Scientist: The target is a bacterial DUF5615 domain-containing protein: MKLLVDMNLSPRWVDVLADAGIEAAHWSAVGAFNAQDSEIMAYASASNCVGLTHDLDFGAILAATHGEKPSVVQIRAEDVSPDAIGKQIVIALRQMASELEEGALLTVDPNRTRLRLLPLQLRG

The starting design is a 64-residue minibinder: SNLEILREYIENGDSEGVFFFVMDAYENGKMKELIDAEDELSDEEYVKHLILYFERKKIYEAAQ

Computed backbone of the complex, before any changes:
């Protein structure tokens, strides 16, 4: 499992993930700083990466396109720094590794982790 | 409450309402309120939330 860290998160995420044995790259080392979210998502899918972000944009693209890939991890917290939520993210990635390899949207906030299998369904 | 407001936007298909609810959180430091409301949405409501957000975001991006 490899992560692609969105521009809206600190590049320090790459080092924190690597220390936990998780391969990652920050988008700033891959492509243009002003790339559209659809371009970042296409790269993640083609490279078998899981997108790591803290806003709704990647998840929204998956919902709107009925996408099966890439998997996305959304950090939904006031403090999205590795110091604040890094351990919780690493635990969630390890616990859900199989689902993330097959296609999932994982939302992580300080209170809980929520997994949704791709493609996203309009079912309660 | 914030949850009831967001749910009403979602139930009514109000993409503008959803989008500005999210943008207000980003711009005015109301992320806790947004996260708390999102946490209470059902899976169906959350998927609708994402779709409505995307619909209005596309309109804003096309106007650029």
């Amino acid at each position: 499992m490899k992560l692609l860290v969105d521009m809206n998160l600190s590049p320090r995420w790459v080092d924190v993930l690597a220390d936990a044995g998780i391969e990652a790259a920050h988008w700033s080392a891959v492509g243009a700083f002003n790339a559209q979210d659809s371009e970042i998502m296409a790269y993640a899918s083609a490279s078998n990466c899981v997108g790591l972000t803290h806003d709704l944009d990647f998840g929204a693209i998956l919902a709107a396109t009925h996408g099966e890939k890439p998997s996305v991890v959304q950090i939904r917290a006031e403090d999205v720094s590795p110091d604040a939520i890094g351990k919780q993210i690493v635990i969630a990635l390890r616990q859900m590794a199989s689902e993330l390899e097959e296609g999932a949207l994982l939302t992580v906030d300080p209170n809980r982790t929520r997994l949704r299998l791709l493609p996203l369904q309009l079912r309660g | 409450s914030n949850l009831e407001i967001l749910r009403e936007y979602i139930e009514n298909g109000d993409s503008e309402g959803v989008f500005f609810f999210v943008m207000d959180a980003y711009e005015n430091g109301k992320m806790k309120e947004l996260i708390d409301a999102e946490d209470e949405l059902s899976d169906e409501e959350y998927v609708k939330h994402l779709i409505l957000y995307f619909e209005r975001k596309k309109i804003y991006e096309a106007a650029q």

Where do they meet?

Colleague: The binder's fourth helix lays L50, Y53 and F54 along the target's L56 to A64 stretch, and V47 against its L120 to L122 loop. Binder E38, D39 and D43 form salt bridges with target R76, R112, R114 and R116. All structures and binding effects here are computed predictions, not measurements.

Scientist: What do K32Q, E44Y and Y46N do to the binder?

Colleague: That variant ranks far worse than the start, with no reliable placement on the target. Originally, binder Y46 hydrogen-bonds to target Q74 and rests on R116, while binder E44 meets target L122 and K32 grazes target E78. Asparagine may be too short to stand in for tyrosine, but its effect isn't isolated.

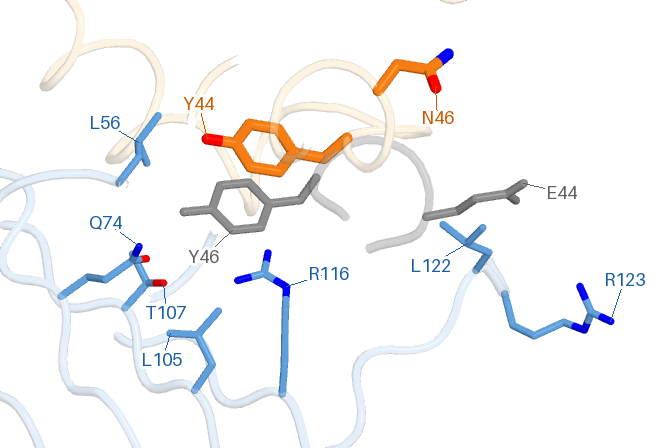
Y46N and E44Y, overlaid on the earlier pose near target Q74, R116 and L122, with old side chains gray, new ones orange and target residues blue. Each close-up shows one of several predicted models, with close polar atoms joined by dashes; the text counts only contacts that most of the models share.

Scientist: And H49F?

Colleague: It is a better predicted binder and becomes the running best. Histidine only brushes target L56, whereas phenylalanine packs against it. A nonpolar ring probably suits that leucine better.

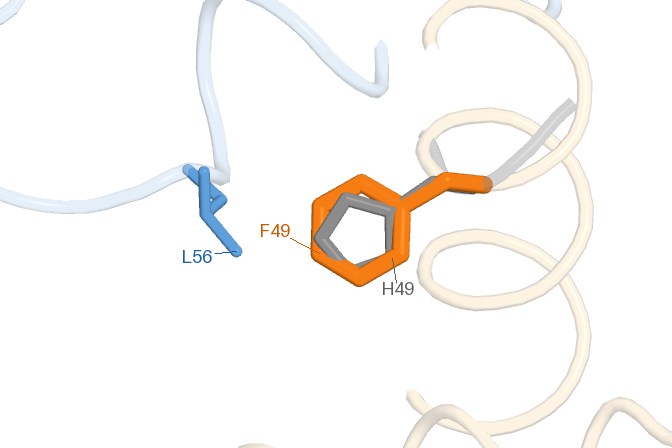
H49F beside target L56.

Scientist: What about adding V22M, D39E and V47L?

Colleague: The result ranks far worse. Binder position 22 still meets target L56, and 47 adds target A63. Position 39 loses its backbone hydrogen bond to target R112, and binder E44 leaves target R123. The longer glutamate may fit poorly, though any of the replacements could be responsible.

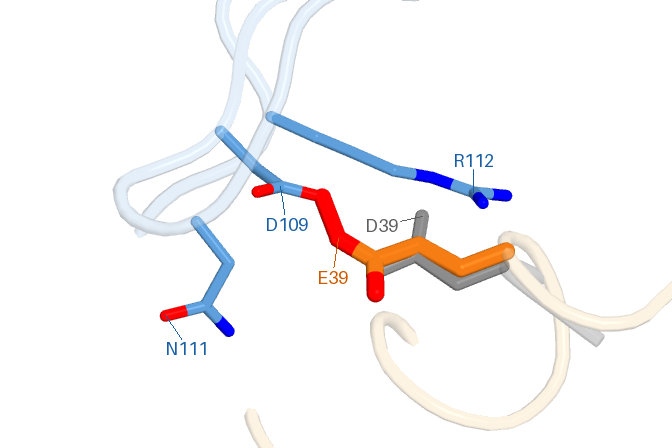
D39E near target D109, N111 and R112.

Scientist: How do Y46E, V47L and F54K fare?

Colleague: Far worse than the running best, and no dependable pose emerges. The binder gives up the Y46 ring at target Q74 and R116, and the F54 ring on target A60, I61 and A64. Losing both may cost too much packing, although V47L could also contribute.

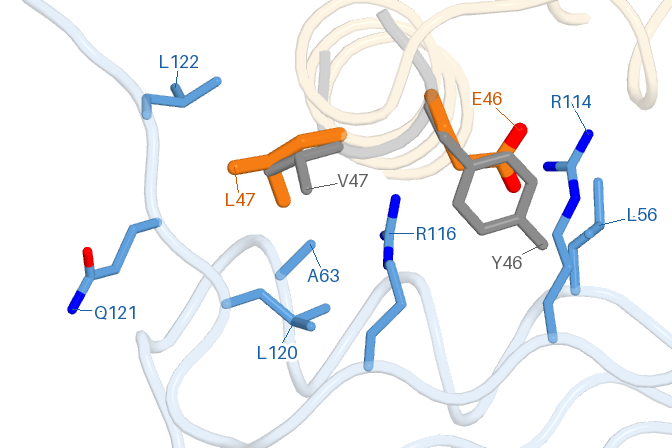
V47L and Y46E near target R116, L120 and L122.

Scientist: Suppose we take V22H, K32R and Y53H.

Colleague: That is a much poorer predicted binder. Binder position 22 trades packing on target L56 for a hydrogen bond to R76, and binder R32 only skims the surface. Position 53 keeps target L56 but loses A60 and the hydrogen bond to D57. Histidines may cover this largely nonpolar patch less well.

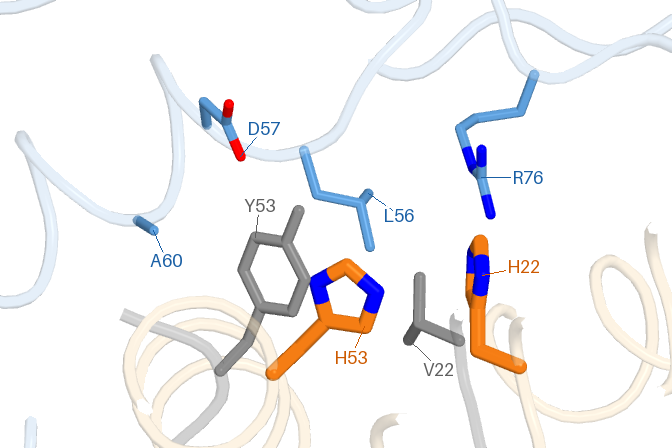
Y53H and V22H with target L56, D57, A60 and R76.

Scientist: What happens with I35T, L41D and V47R?

Colleague: They rank far worse. Binder D41 gains backbone hydrogen bonds to target R114 and R116, and R47 bonds to the backbone of target A63. But position 35 loses target A77 and D109, and binder D43 loses its salt bridge to target R114. The new bonds apparently don't repay the disruption.

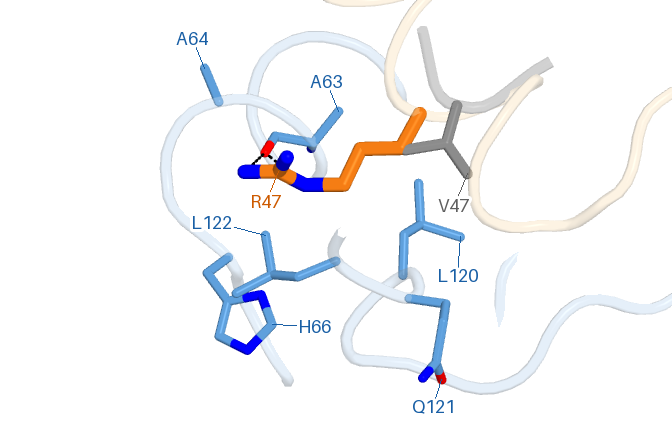
V47R among target A63, L120 and L122.

Scientist: And I35L alone?

Colleague: It ranks far below the running best. Leucine keeps target R76 and D109 but loses A77. Since the side chains are isomers, shape presumably matters here, though that small contact change hardly explains so large a drop.

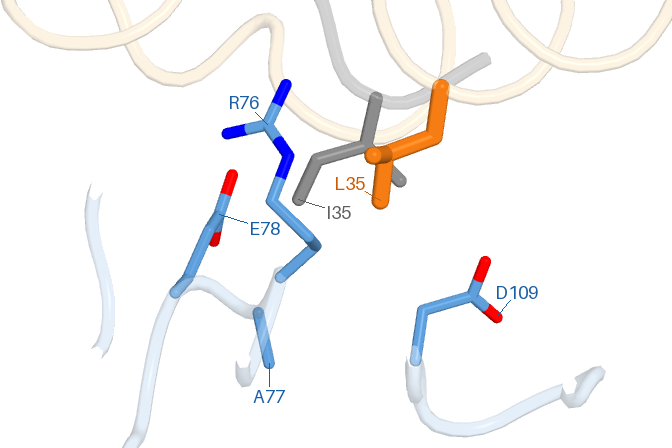
I35L beside target R76, A77 and D109.

Scientist: What about E44A, L50A and I51F?

Colleague: A much poorer predicted binder results, with no trustworthy pose. In the running best, L50 nestles among target L56, G59, A60 and A63, I51 meets target A63 and L122, and E44 meets target R123. Alanine at 50 may leave a cavity while phenylalanine crowds the neighboring space.

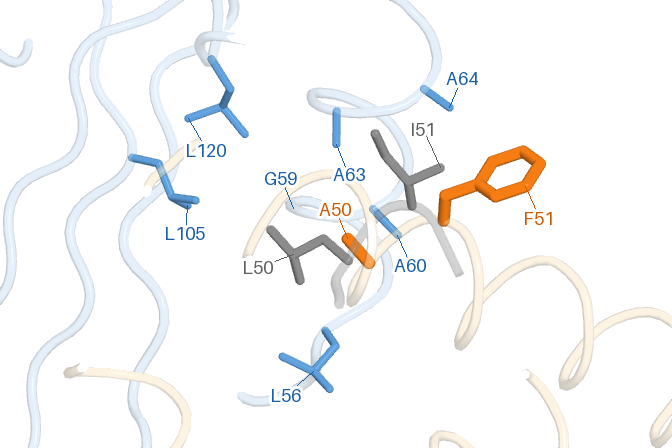
L50A and I51F facing target L56, G59, A60 and A63.

Scientist: How about E44D, F49H and F54Y?

Colleague: This variant ranks far worse and cannot be placed with confidence. It removes the binder's F49 ring from target L56 and alters the residues facing target R123 and A60. Undoing the earlier gain plausibly contributes, but needn't be the whole cause.

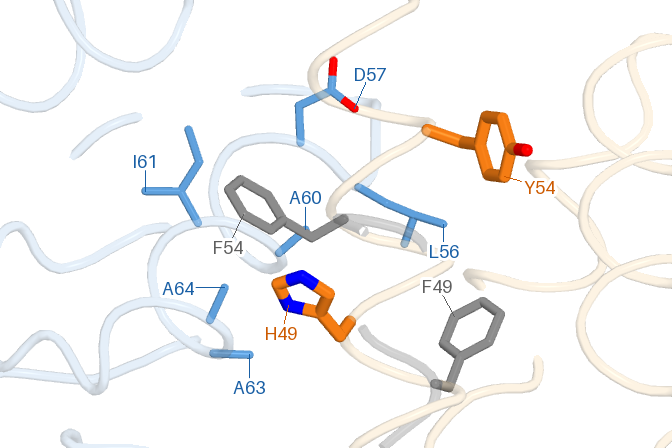
F49H and F54Y, overlaid on the earlier pose near target L56, A60, I61 and A64.

Scientist: What do E38R, D39L and F54L give?

Colleague: A far poorer predicted binder, without a settled pose. Binder E38 normally pairs with target R76, and D39 lies against target R112. Removing both acids probably spoils the charge match, while the smaller side chain at 54 has an unknown share.

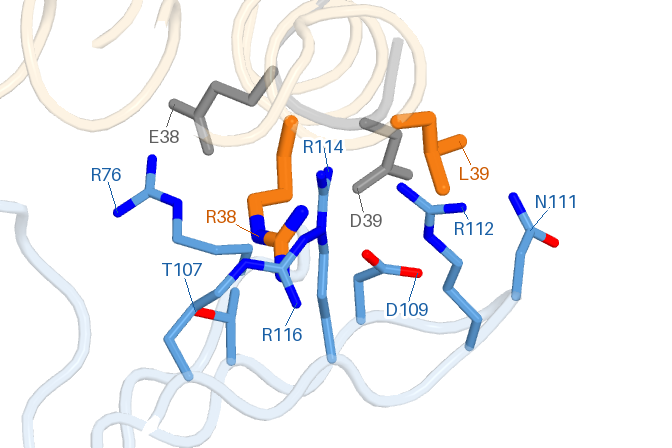
E38R and D39L near target R76, D109, R112 and R114.

Scientist: And E44M?

Colleague: It ranks about the same, so the running best stands. Methionine lies against target R123 just as glutamate does, suggesting that charge isn't essential here.

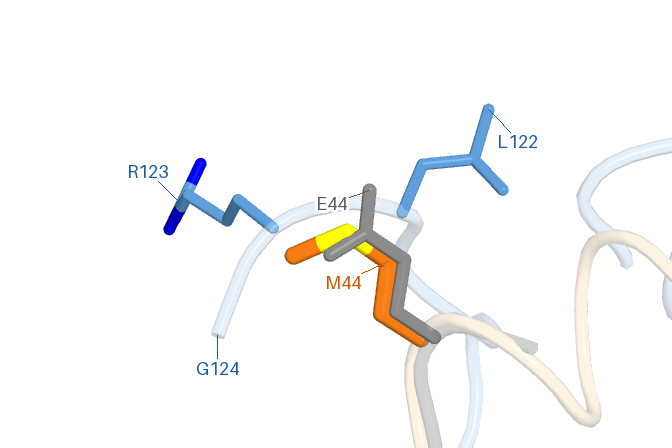
E44M beside target L122, R123 and G124.

Scientist: What does E38R do by itself?

Colleague: It ranks far worse, and its placement is uncertain. The binder loses the acid that pairs with target R76 and presents a positive charge instead, so repulsion is a likely cause. This replacement could be enough to explain the drop with D39L and F54L.

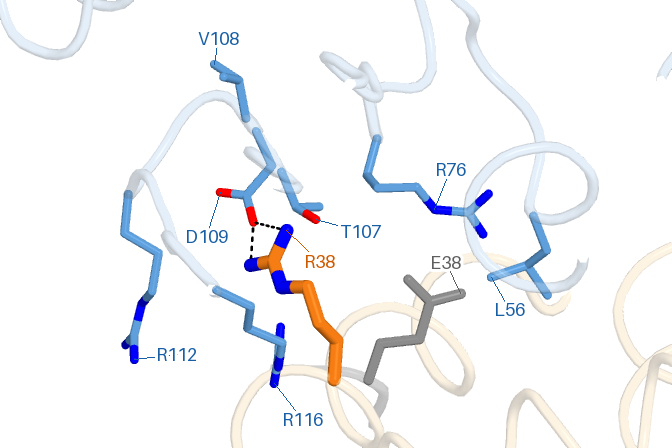
E38R near target R76, R112 and R116.

Scientist: And F54Y by itself?

Colleague: The ranking is essentially unchanged, and it isn't kept. Either ring covers target A60, I61 and A64, so the hydroxyl seems to matter little.

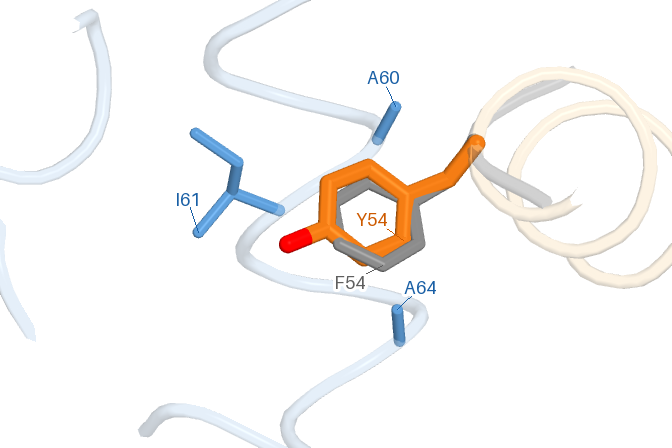
F54Y against target A60, I61 and A64.

Scientist: What about E44D, F54E and K57R?

Colleague: Together they rank better and become the running best. Binder D44 adds a hydrogen bond to the backbone of target R123. Binder E54 still covers target A60, I61 and A64, and R57 preserves the salt bridge to target D57. The new bond may help, even as binder L50 leaves target L56 and binder E61 nears the like-charged target D57. Yet E44D also appears in a much poorer variant, so it can't take the credit alone.

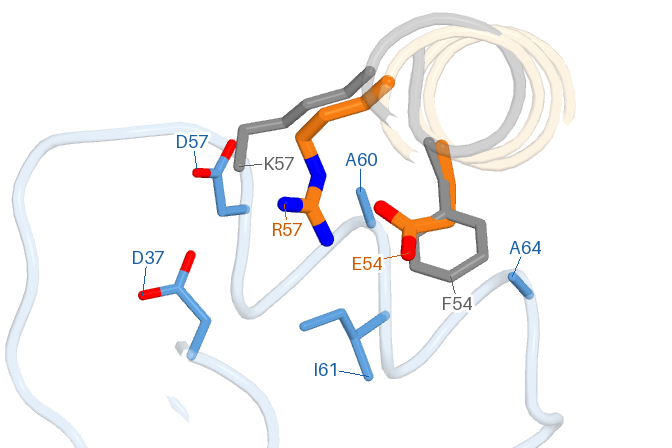
F54E and K57R near target D57, A60, I61 and A64.

Scientist: From there, how do E38F, L41H and V47A do?

Colleague: They make a much poorer predicted binder. Position 38 loses its salt bridge to target R76, binder H41 scarcely reaches target R114, and A47 keeps target L120 but loses L122. New contacts from binder Y26 and M31 around target L56 apparently can't compensate.

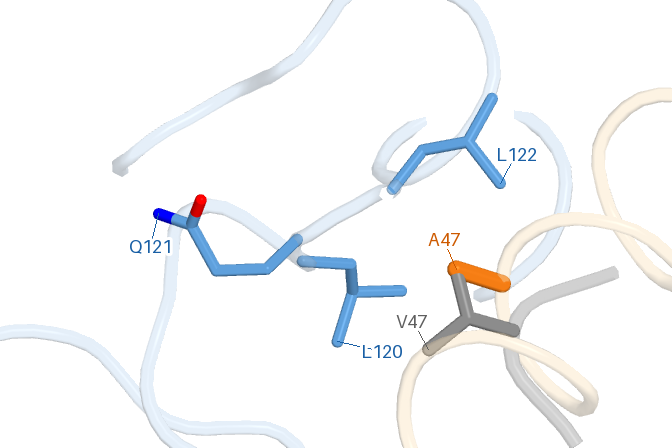
V47A beside target L120, Q121 and L122.

Scientist: And K32M, I35Y and V47I?

Colleague: This variant ranks better, and all its replacements are kept. Binder M32 settles against target R76, A77 and E78, where lysine only grazes E78. Binder Y35 retains just target R76, I47 adds target Q121, and D39 gains a salt bridge to target R76, though Y46 loses its hydrogen bond to target Q74. Methionine may take over the A77 contact that I35L simply loses, but the contributions aren't separated.

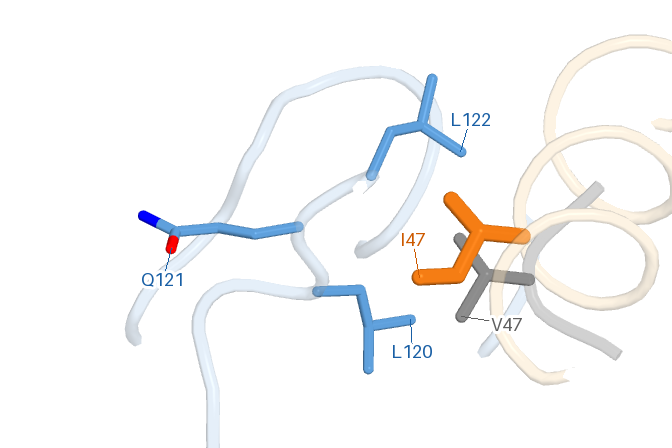
V47I beside target L120, Q121 and L122.

Scientist: Which design is best overall?

Colleague: That one, carrying K32M, I35Y, E44D, V47I, H49F, F54E and K57R. It ranks far better than the start and has a confidently predicted interface: SNLEILREYIENGDSEGVFFFVMDAYENGKMMELYDAEDELSDDEYIKFLILYEERRKIYEAAQ

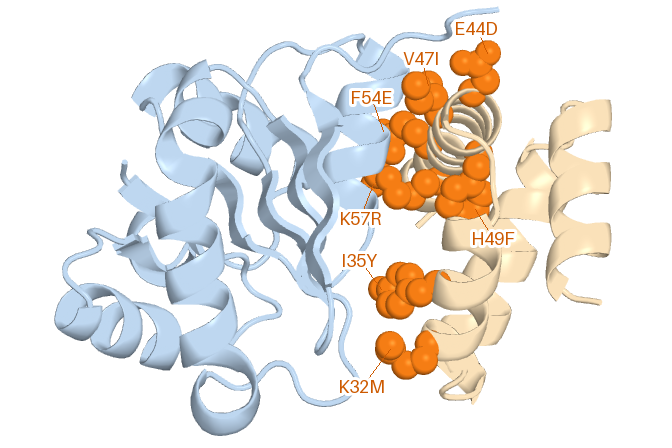
The final complex, with the target pale blue, the binder pale orange and side chains that differ from the start as orange spheres.

Scientist: So what does this target want from a binder?

Colleague: The predictions favor acids facing its arginines: binder E38 at target R76 most clearly, with D39 at R112 and D43 at R114 and R116. They also favor nonpolar cover for target L56 to A63, from phenylalanine at binder position 49 alongside V22, L50 and Y53. Evidence from combined replacements supports binder I47 on the target's L120 loop, Y46 on target R116, and M32 with Y35 around target R76.

Binder positions 44 and 54 look more tolerant: 44 can take either acid or methionine, and 54 an aromatic ring or glutamate, depending on the accompanying changes. Avoid arginine at 38 and an unaccompanied leucine at 35, and be wary of shrinking 46, 47 or 50, or of trading established packing for new hydrogen bonds.